# Nanobody changes at a tryptophan site on a Micrococcales transferase

A tryptophan, set among glycine-rich loops, is the most distinctive residue of this site on a Micrococcales transferase. The binder is a nanobody. All structures and binding effects described here are computed predictions, not laboratory measurements.

Target sequence, possibly one domain of the protein: MVRKAGRVEFEDDSGRVVRYDRHPNGGGLVSPRAVVDPDASIAPTAYVEEGAHVGRRTTVGEGSWVDQGVSVGVGVRVGGNVHLGPGTWVGDHARIGSRAKVGAGVVVEPGAHVGPDTLVPDGALVTGGRDARTAGRRDAA

Starting nanobody: QLQLVESGGGLVQAGGSLRLSCTASGSTLSMGWFRQGPGKEREFVAVINVISGSTYYVDSVKGRFTISRDNAKNTLYLQMNSLKSEDTAVYYCAAPENGPSSSIYWGKGTRVTVSS

Computed backbone of the complex, before any changes:
Amino acid sequence: MVRKAGRVEFEDDSGRVVRYDRHPNGGGLVSPRAVVDPDASIAPTAYVEEGAHVGRRTTVGEGSWVDQGVSVGVGVRVGGNVHLGPGTWVGDHARIGSRAKVGAGVVVEPGAHVGPDTLVPDGALVTGGRDARTAGRRDAA
Amino acid sequence: QLQLVESGGGLVQAGGSLRLSCTASGSTLSMGWFRQGPGKEREFVAVINVISGSTYYVDSVKGRFTISRDNAKNTLYLQMNSLKSEDTAVYYCAAPENGPSSSIYWGKGTRVTVSS
């Protein structure tokens, strides 16, 4: 039997050993229990936790953290030093600006933009200025 | 395209149990439960990754609620035990669309009322 290189292990704050494999596109750390499309780019210092899914052509920048059970769609751009909180869903082609702190259970609608340095509270629904012109604008907000 | 139909809501006394169901009309990568209490914003409850089976819960329901899925029936469940009045809400099933679509789909919701 051979237990193989390419697995990286850390101890978390509660003393649990957490395992990752290096993702072939970008070299980022991906839980063996995550599902990351080979065409997704995960930067070397980014982490993708167990239960997460990352769709094709999505990019996850340096220092970013795709937490447990997060679902990231196709063609999403996640900047650097972003936290996507547990159970969050990020729709196709959304953009998450660098240093955004996205809470748990957030829904970011397809095409929506979360600006850099933004705090999105737990459970929020982000509908922002994506193709809202074609579906009706919410300028009163 | 993806249709989600919830059922199983109702009136239950505090301390009681209830099981919610959600049937999906197509494949999805993840499914979850959200809820909206009276006068409150919609909040996350629980999510399951359909492929890996991994689950995550909001802290307020940990140990009391269990999310699960029957892959053969394409049905999501939420077993709710030890119910409290604060669990009173309309419960929504939700899922991101699988594939190139850019939609997040929501069910119409099922009402849960916890009395006492």

Numbering is sequential along each chain, not by an antibody scheme, and residues are the binder's unless marked as the target's. At the start, S30 hydrogen-bonds to the tryptophan, target W89, while F34, V47, A94, P96 and I104 surround it. Each mutant is made from the running best and compared with it.

## S30F

Does S30F improve complementarity with the target?

Prediction: No, binding worsens. This change in CDR1, the first binding loop, removes the hydroxyl that bonds to target W89, and the mutant has no reliable placement. The lost bond, the added bulk or both may be responsible. The starting design stays.

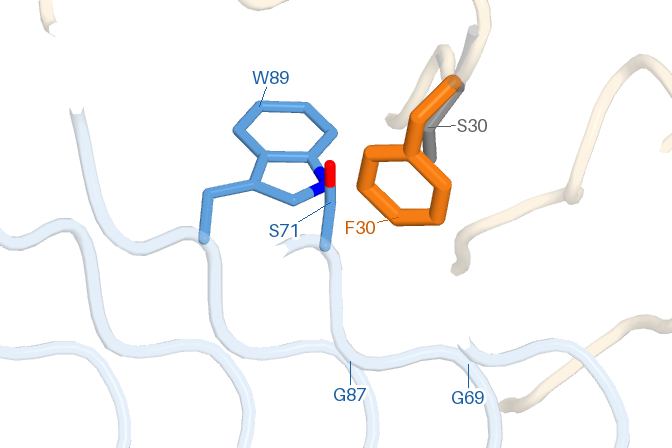
S30F laid onto the earlier pose, with the old side chain gray, the new one orange and target G69, S71, G87 and W89 blue. Dashes in these pictures mark polar contacts in a single prediction; a bond that most other predictions lack is treated as absent in the text.

## S30R/S54H

What is the expected effect of S30R/S54H on affinity?

Prediction: A decrease. A long, charged arginine replaces the serine bonded to target W89, while histidine replaces a CDR2 serine that only grazes target E50 and G51. The pose becomes uncertain. Crowding at position 30 is plausible, but S54H may contribute, and neither is kept.

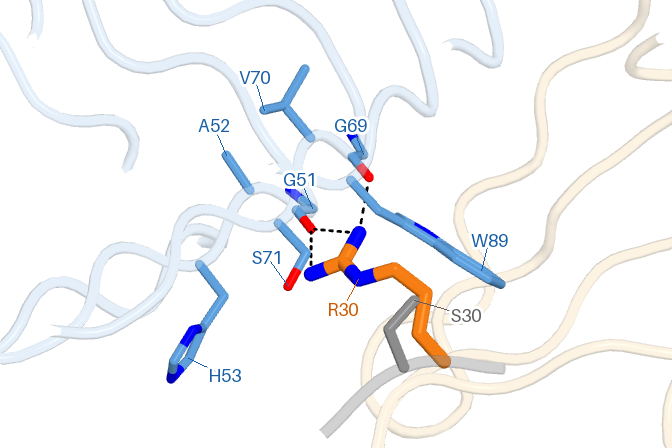
S30R with target G51, A52, H53, G69, V70, S71 and W89.

## P96L

Is P96L positive, negative or null for affinity?

Prediction: Positive, most likely. In CDR3, proline rests against target W89, and leucine keeps that contact while also reaching target S71. Its longer nonpolar side chain probably fills space beside the tryptophan. This mutant becomes the running best.

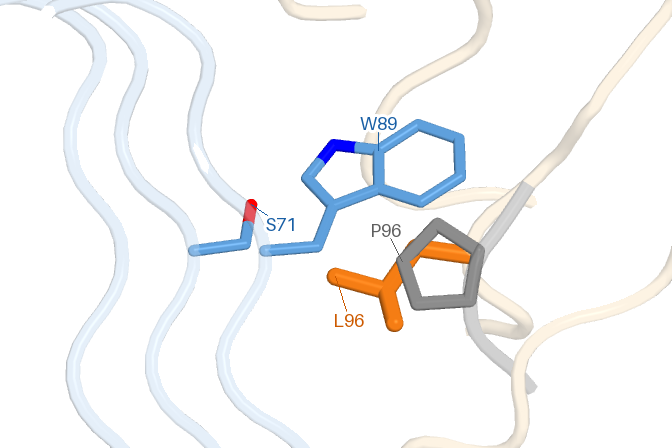
P96L with target S71 and W89.

## S102K/I104L

Does S102K/I104L confer improved recognition of the target?

Prediction: No, recognition worsens sharply. In the running best, the S102 backbone hydrogen-bonds to target D92, and I104 lies against target W89 and V107. Lysine adds length and charge, while leucine branches differently from isoleucine. Without a dependable pose, the cause stays unresolved. Both changes are dropped.

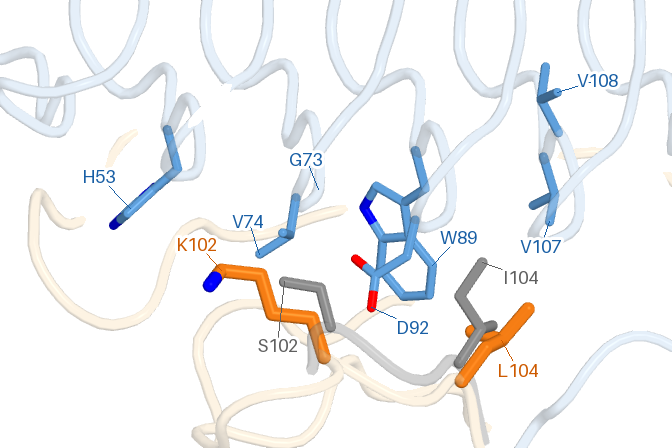
S102K/I104L with target H53, G73, V74, W89, D92, V107 and V108.

## S101Y

Does S101Y improve the fit at the interface?

Prediction: No, binding is about the same. Serine and tyrosine alike only brush target D92, so the ring appears to find nothing useful in this pose. The running best retains S101.

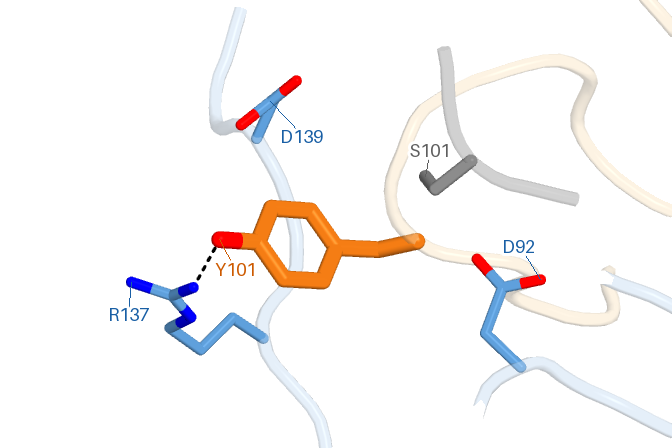
S101Y with target D92, R137 and D139.

## S30Y/Y56V

How is affinity expected to respond to S30Y/Y56V?

Prediction: With a large decrease. Beforehand, S30 both touches and hydrogen-bonds to target W89, and Y56, at the end of CDR2, covers target P86 and A104. The mutant cannot be placed with confidence. A ring may be too large at the first position and valine too small at the second. Neither is carried forward.

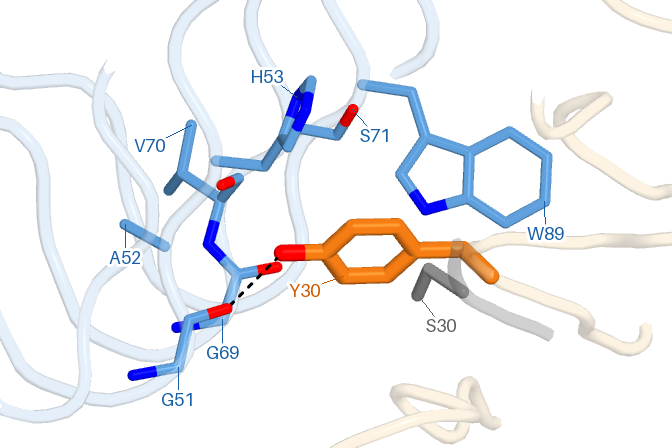
S30Y with target G51, A52, H53, G69, V70, S71 and W89.

## S102K/I104E

Would you rate S102K/I104E as positive, negative or null for affinity?

Prediction: Strongly negative, most likely. No trustworthy pose emerges. Glutamate brings a charge to where isoleucine meets target W89 and V107, which could be costly. However, both mutants at position 104 also carry S102K, which might disturb the backbone bond to target D92. The running best stands.

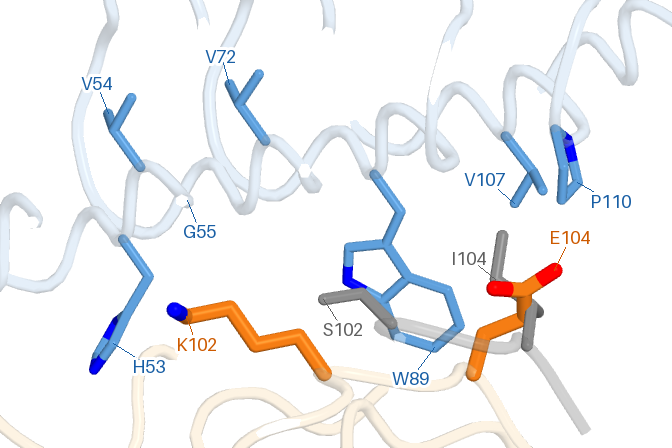
S102K/I104E with target H53, V54, G55, V72, W89, V107 and P110.

## S52G/L96P

Does S52G/L96P improve recognition of the target?

Prediction: No, recognition worsens. The S52 backbone hydrogen-bonds to target R33, whereas glycine holds no lasting contact. Proline keeps target W89 but gives up target S71, and the pose moves. Undoing P96L probably explains some of the loss, and glycine may also loosen CDR2. S52 and L96 stay.

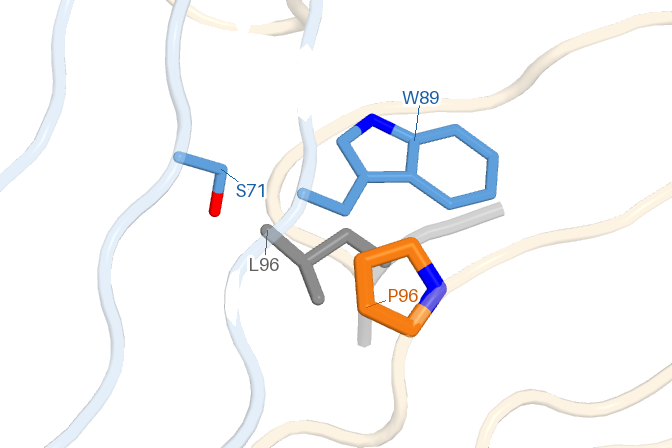
L96P with target S71 and W89.

## S30F/Y56L

Does S30F/Y56L make the interface more complementary?

Prediction: No, binding worsens greatly. The serine bond to target W89 is removed, as is the ring against target P86 and A104, and placement is again unreliable. The loss is larger than for S30F alone, hinting that Y56L also hurts, although the backgrounds differ. The pair is discarded.

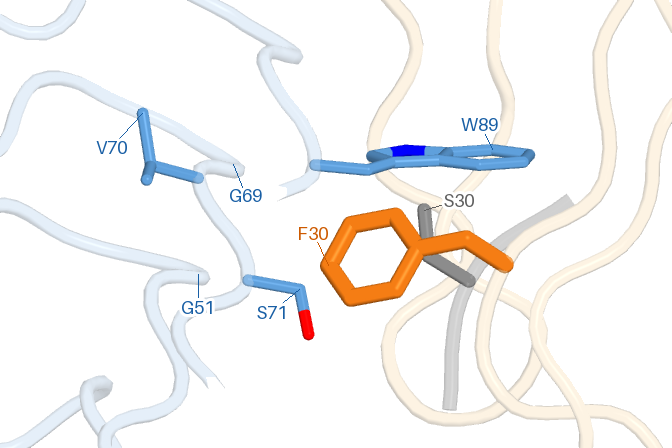
S30F with target G51, G69, V70, S71 and W89.

## L96F/N98D

What is the expected effect of L96F/N98D on affinity?

Prediction: A large increase. Phenylalanine keeps leucine's contacts with target S71 and W89 and adds target V72, G73 and V90. D98 meets target H53, whereas asparagine has no consistent partner. As the pose adjusts, F44 reaches target G123 and S103 hydrogen-bonds to the backbone of target D92.

A flat ring seems well suited to the small residues beside the tryptophan, and aspartate can pair favorably with histidine, but their shares cannot be separated. Both enter the running best.

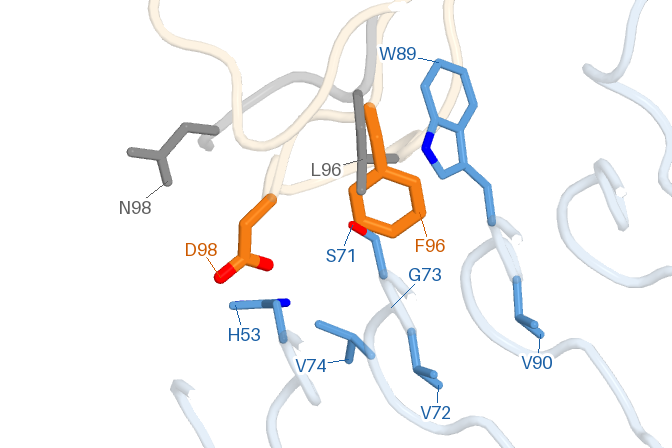
L96F/N98D with target H53, S71, V72, G73, V74, W89 and V90.

## L29N

Is L29N positive, negative or null for affinity?

Prediction: Negative, most likely. Either side chain sits against target H53, though polar asparagine may cover its ring less well. The P100 backbone gains a hydrogen bond to target R56, while S103 loses its bond to target D92. This exchange does not clearly explain the decline. L29 stays.

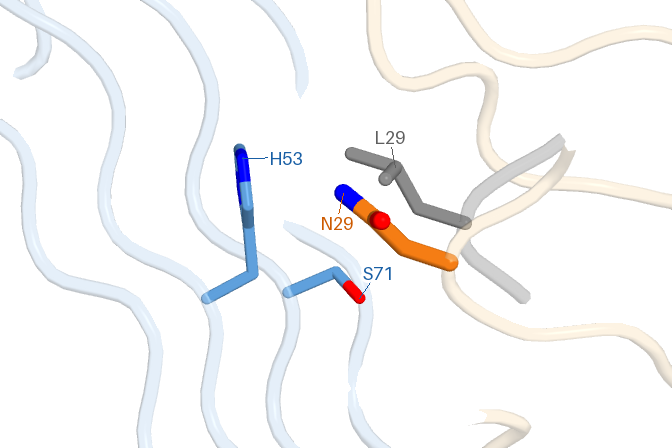
L29N with target H53 and S71.

## F96I/S102F

Does F96I/S102F confer better recognition of the target?

Prediction: No, recognition is far worse. Of the patch F96 covers, isoleucine retains only target W89. Position 102, previously skimming target D92 and P110, now lays its ring on target H53, S71, V72 and G73. The binder shifts, losing the S103 bond to target D92 and the I104 contact with target V107. A ring supplied from elsewhere in CDR3 apparently cannot stand in for F96, and the running best holds.

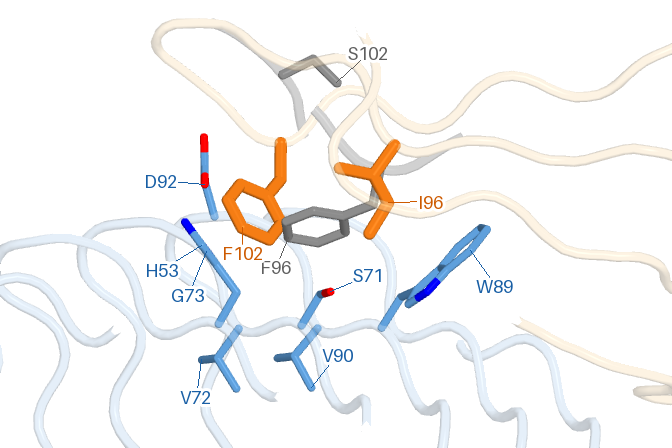
F96I/S102F with target H53, S71, V72, G73, W89, V90 and D92.

## Y56L/F96W

Does Y56L/F96W improve complementarity with the target?

Prediction: No, binding is much weaker. Tryptophan keeps phenylalanine's contacts and adds target G91, but S103 loses its bond to target D92. L56 retains tyrosine's contact with target P86 but not target G87. The larger ring may displace CDR3, or the missing tyrosine may be the main cost. Neither change is kept.

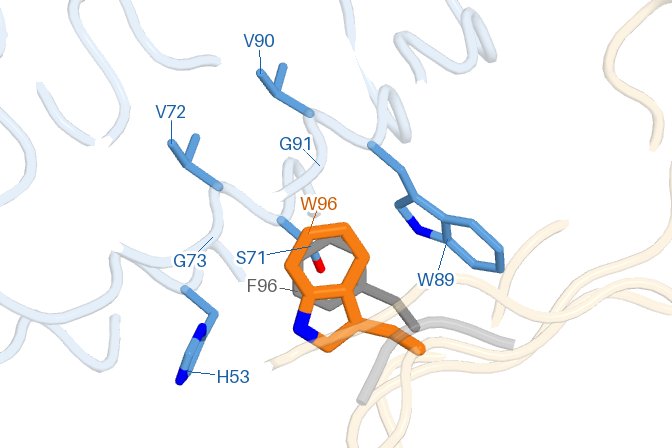
F96W with target H53, S71, V72, G73, W89, V90 and G91.

## S52I/S101Y

How is affinity expected to respond to S52I/S101Y?

Prediction: With a large increase. S52 by now only grazes target R33 and G51, whereas isoleucine settles against both, plus target E50 and Q68. Position 101 trades a faint touch on target D92 for packing against target R137. I51 meets target G51 and Y56 hydrogen-bonds to target D122, though I104 leaves target V107.

Long polar side chains have carbon stretches that may welcome isoleucine or a ring. The earlier neutral result for S101Y points toward S52I, but tyrosine now has a new partner, so both may help. Both join the running best.

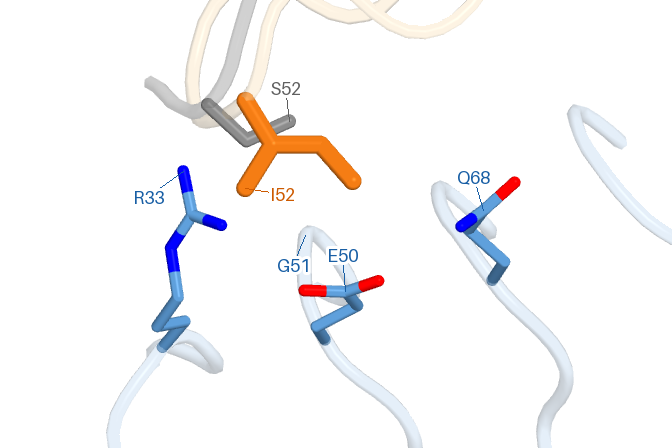
S52I with target R33, E50, G51 and Q68.

## A95I

Would you rate A95I as positive, negative or null for affinity?

Prediction: Negative, most likely. At the base of CDR3, both residues scarcely reach target W89. F34 gains contact with target W89 and F96 with target V90, but Y56 loses its bond to target D122 and D98 leaves target H53. The extra bulk may act indirectly by nudging the loop. A95 stays.

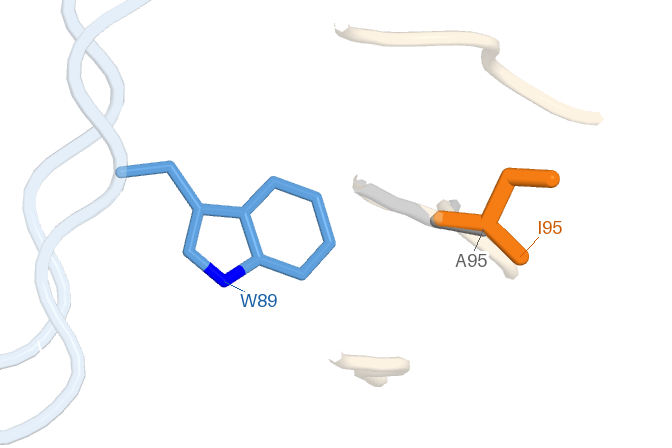
A95I with target W89.

## What this target wants from a binder

The best design overall carries S52I/P96F/N98D/S101Y. Its interface is confidently modelled, and it is predicted to bind far better than the starting nanobody.

Final sequence: QLQLVESGGGLVQAGGSLRLSCTASGSTLSMGWFRQGPGKEREFVAVINVIIGSTYYVDSVKGRFTISRDNAKNTLYLQMNSLKSEDTAVYYCAAFEDGPYSSIYWGKGTRVTVSS

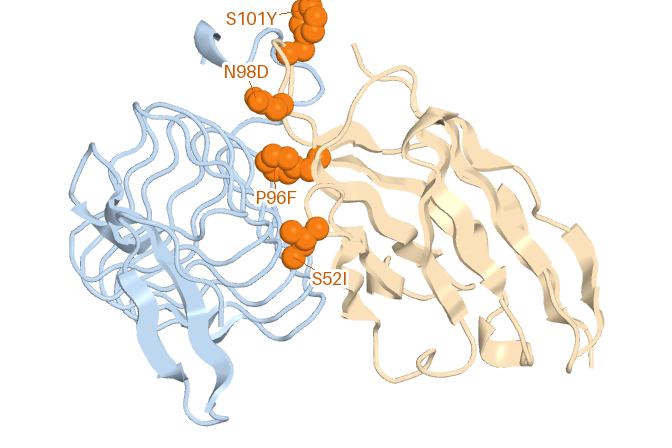
The whole final complex, with the target pale blue, the binder pale orange and the side chains that differ from the start as orange spheres.

The predictions favor enclosing target W89 with a small hydrogen-bonding S30 and nonpolar V47, A94, F96 and I104. At position 96, leucine beats proline, and the best designs have phenylalanine extending over target S71, V72 and G73.

Around that core, they favor nonpolar L29 on target H53, I52 against target R33, E50, G51 and Q68, and a tyrosine at 56 that bonds to target D122. In CDR3, aromatic Y101 rests on target R137, while acidic D98 touches target H53 and forms a salt bridge with target R138.

They disfavor bulky residues at 30, asparagine at 29 and isoleucine at 95. On the weaker evidence of paired changes, they also argue against shrinking Y56, replacing F96 with isoleucine or tryptophan, and combining S102K with a change at I104.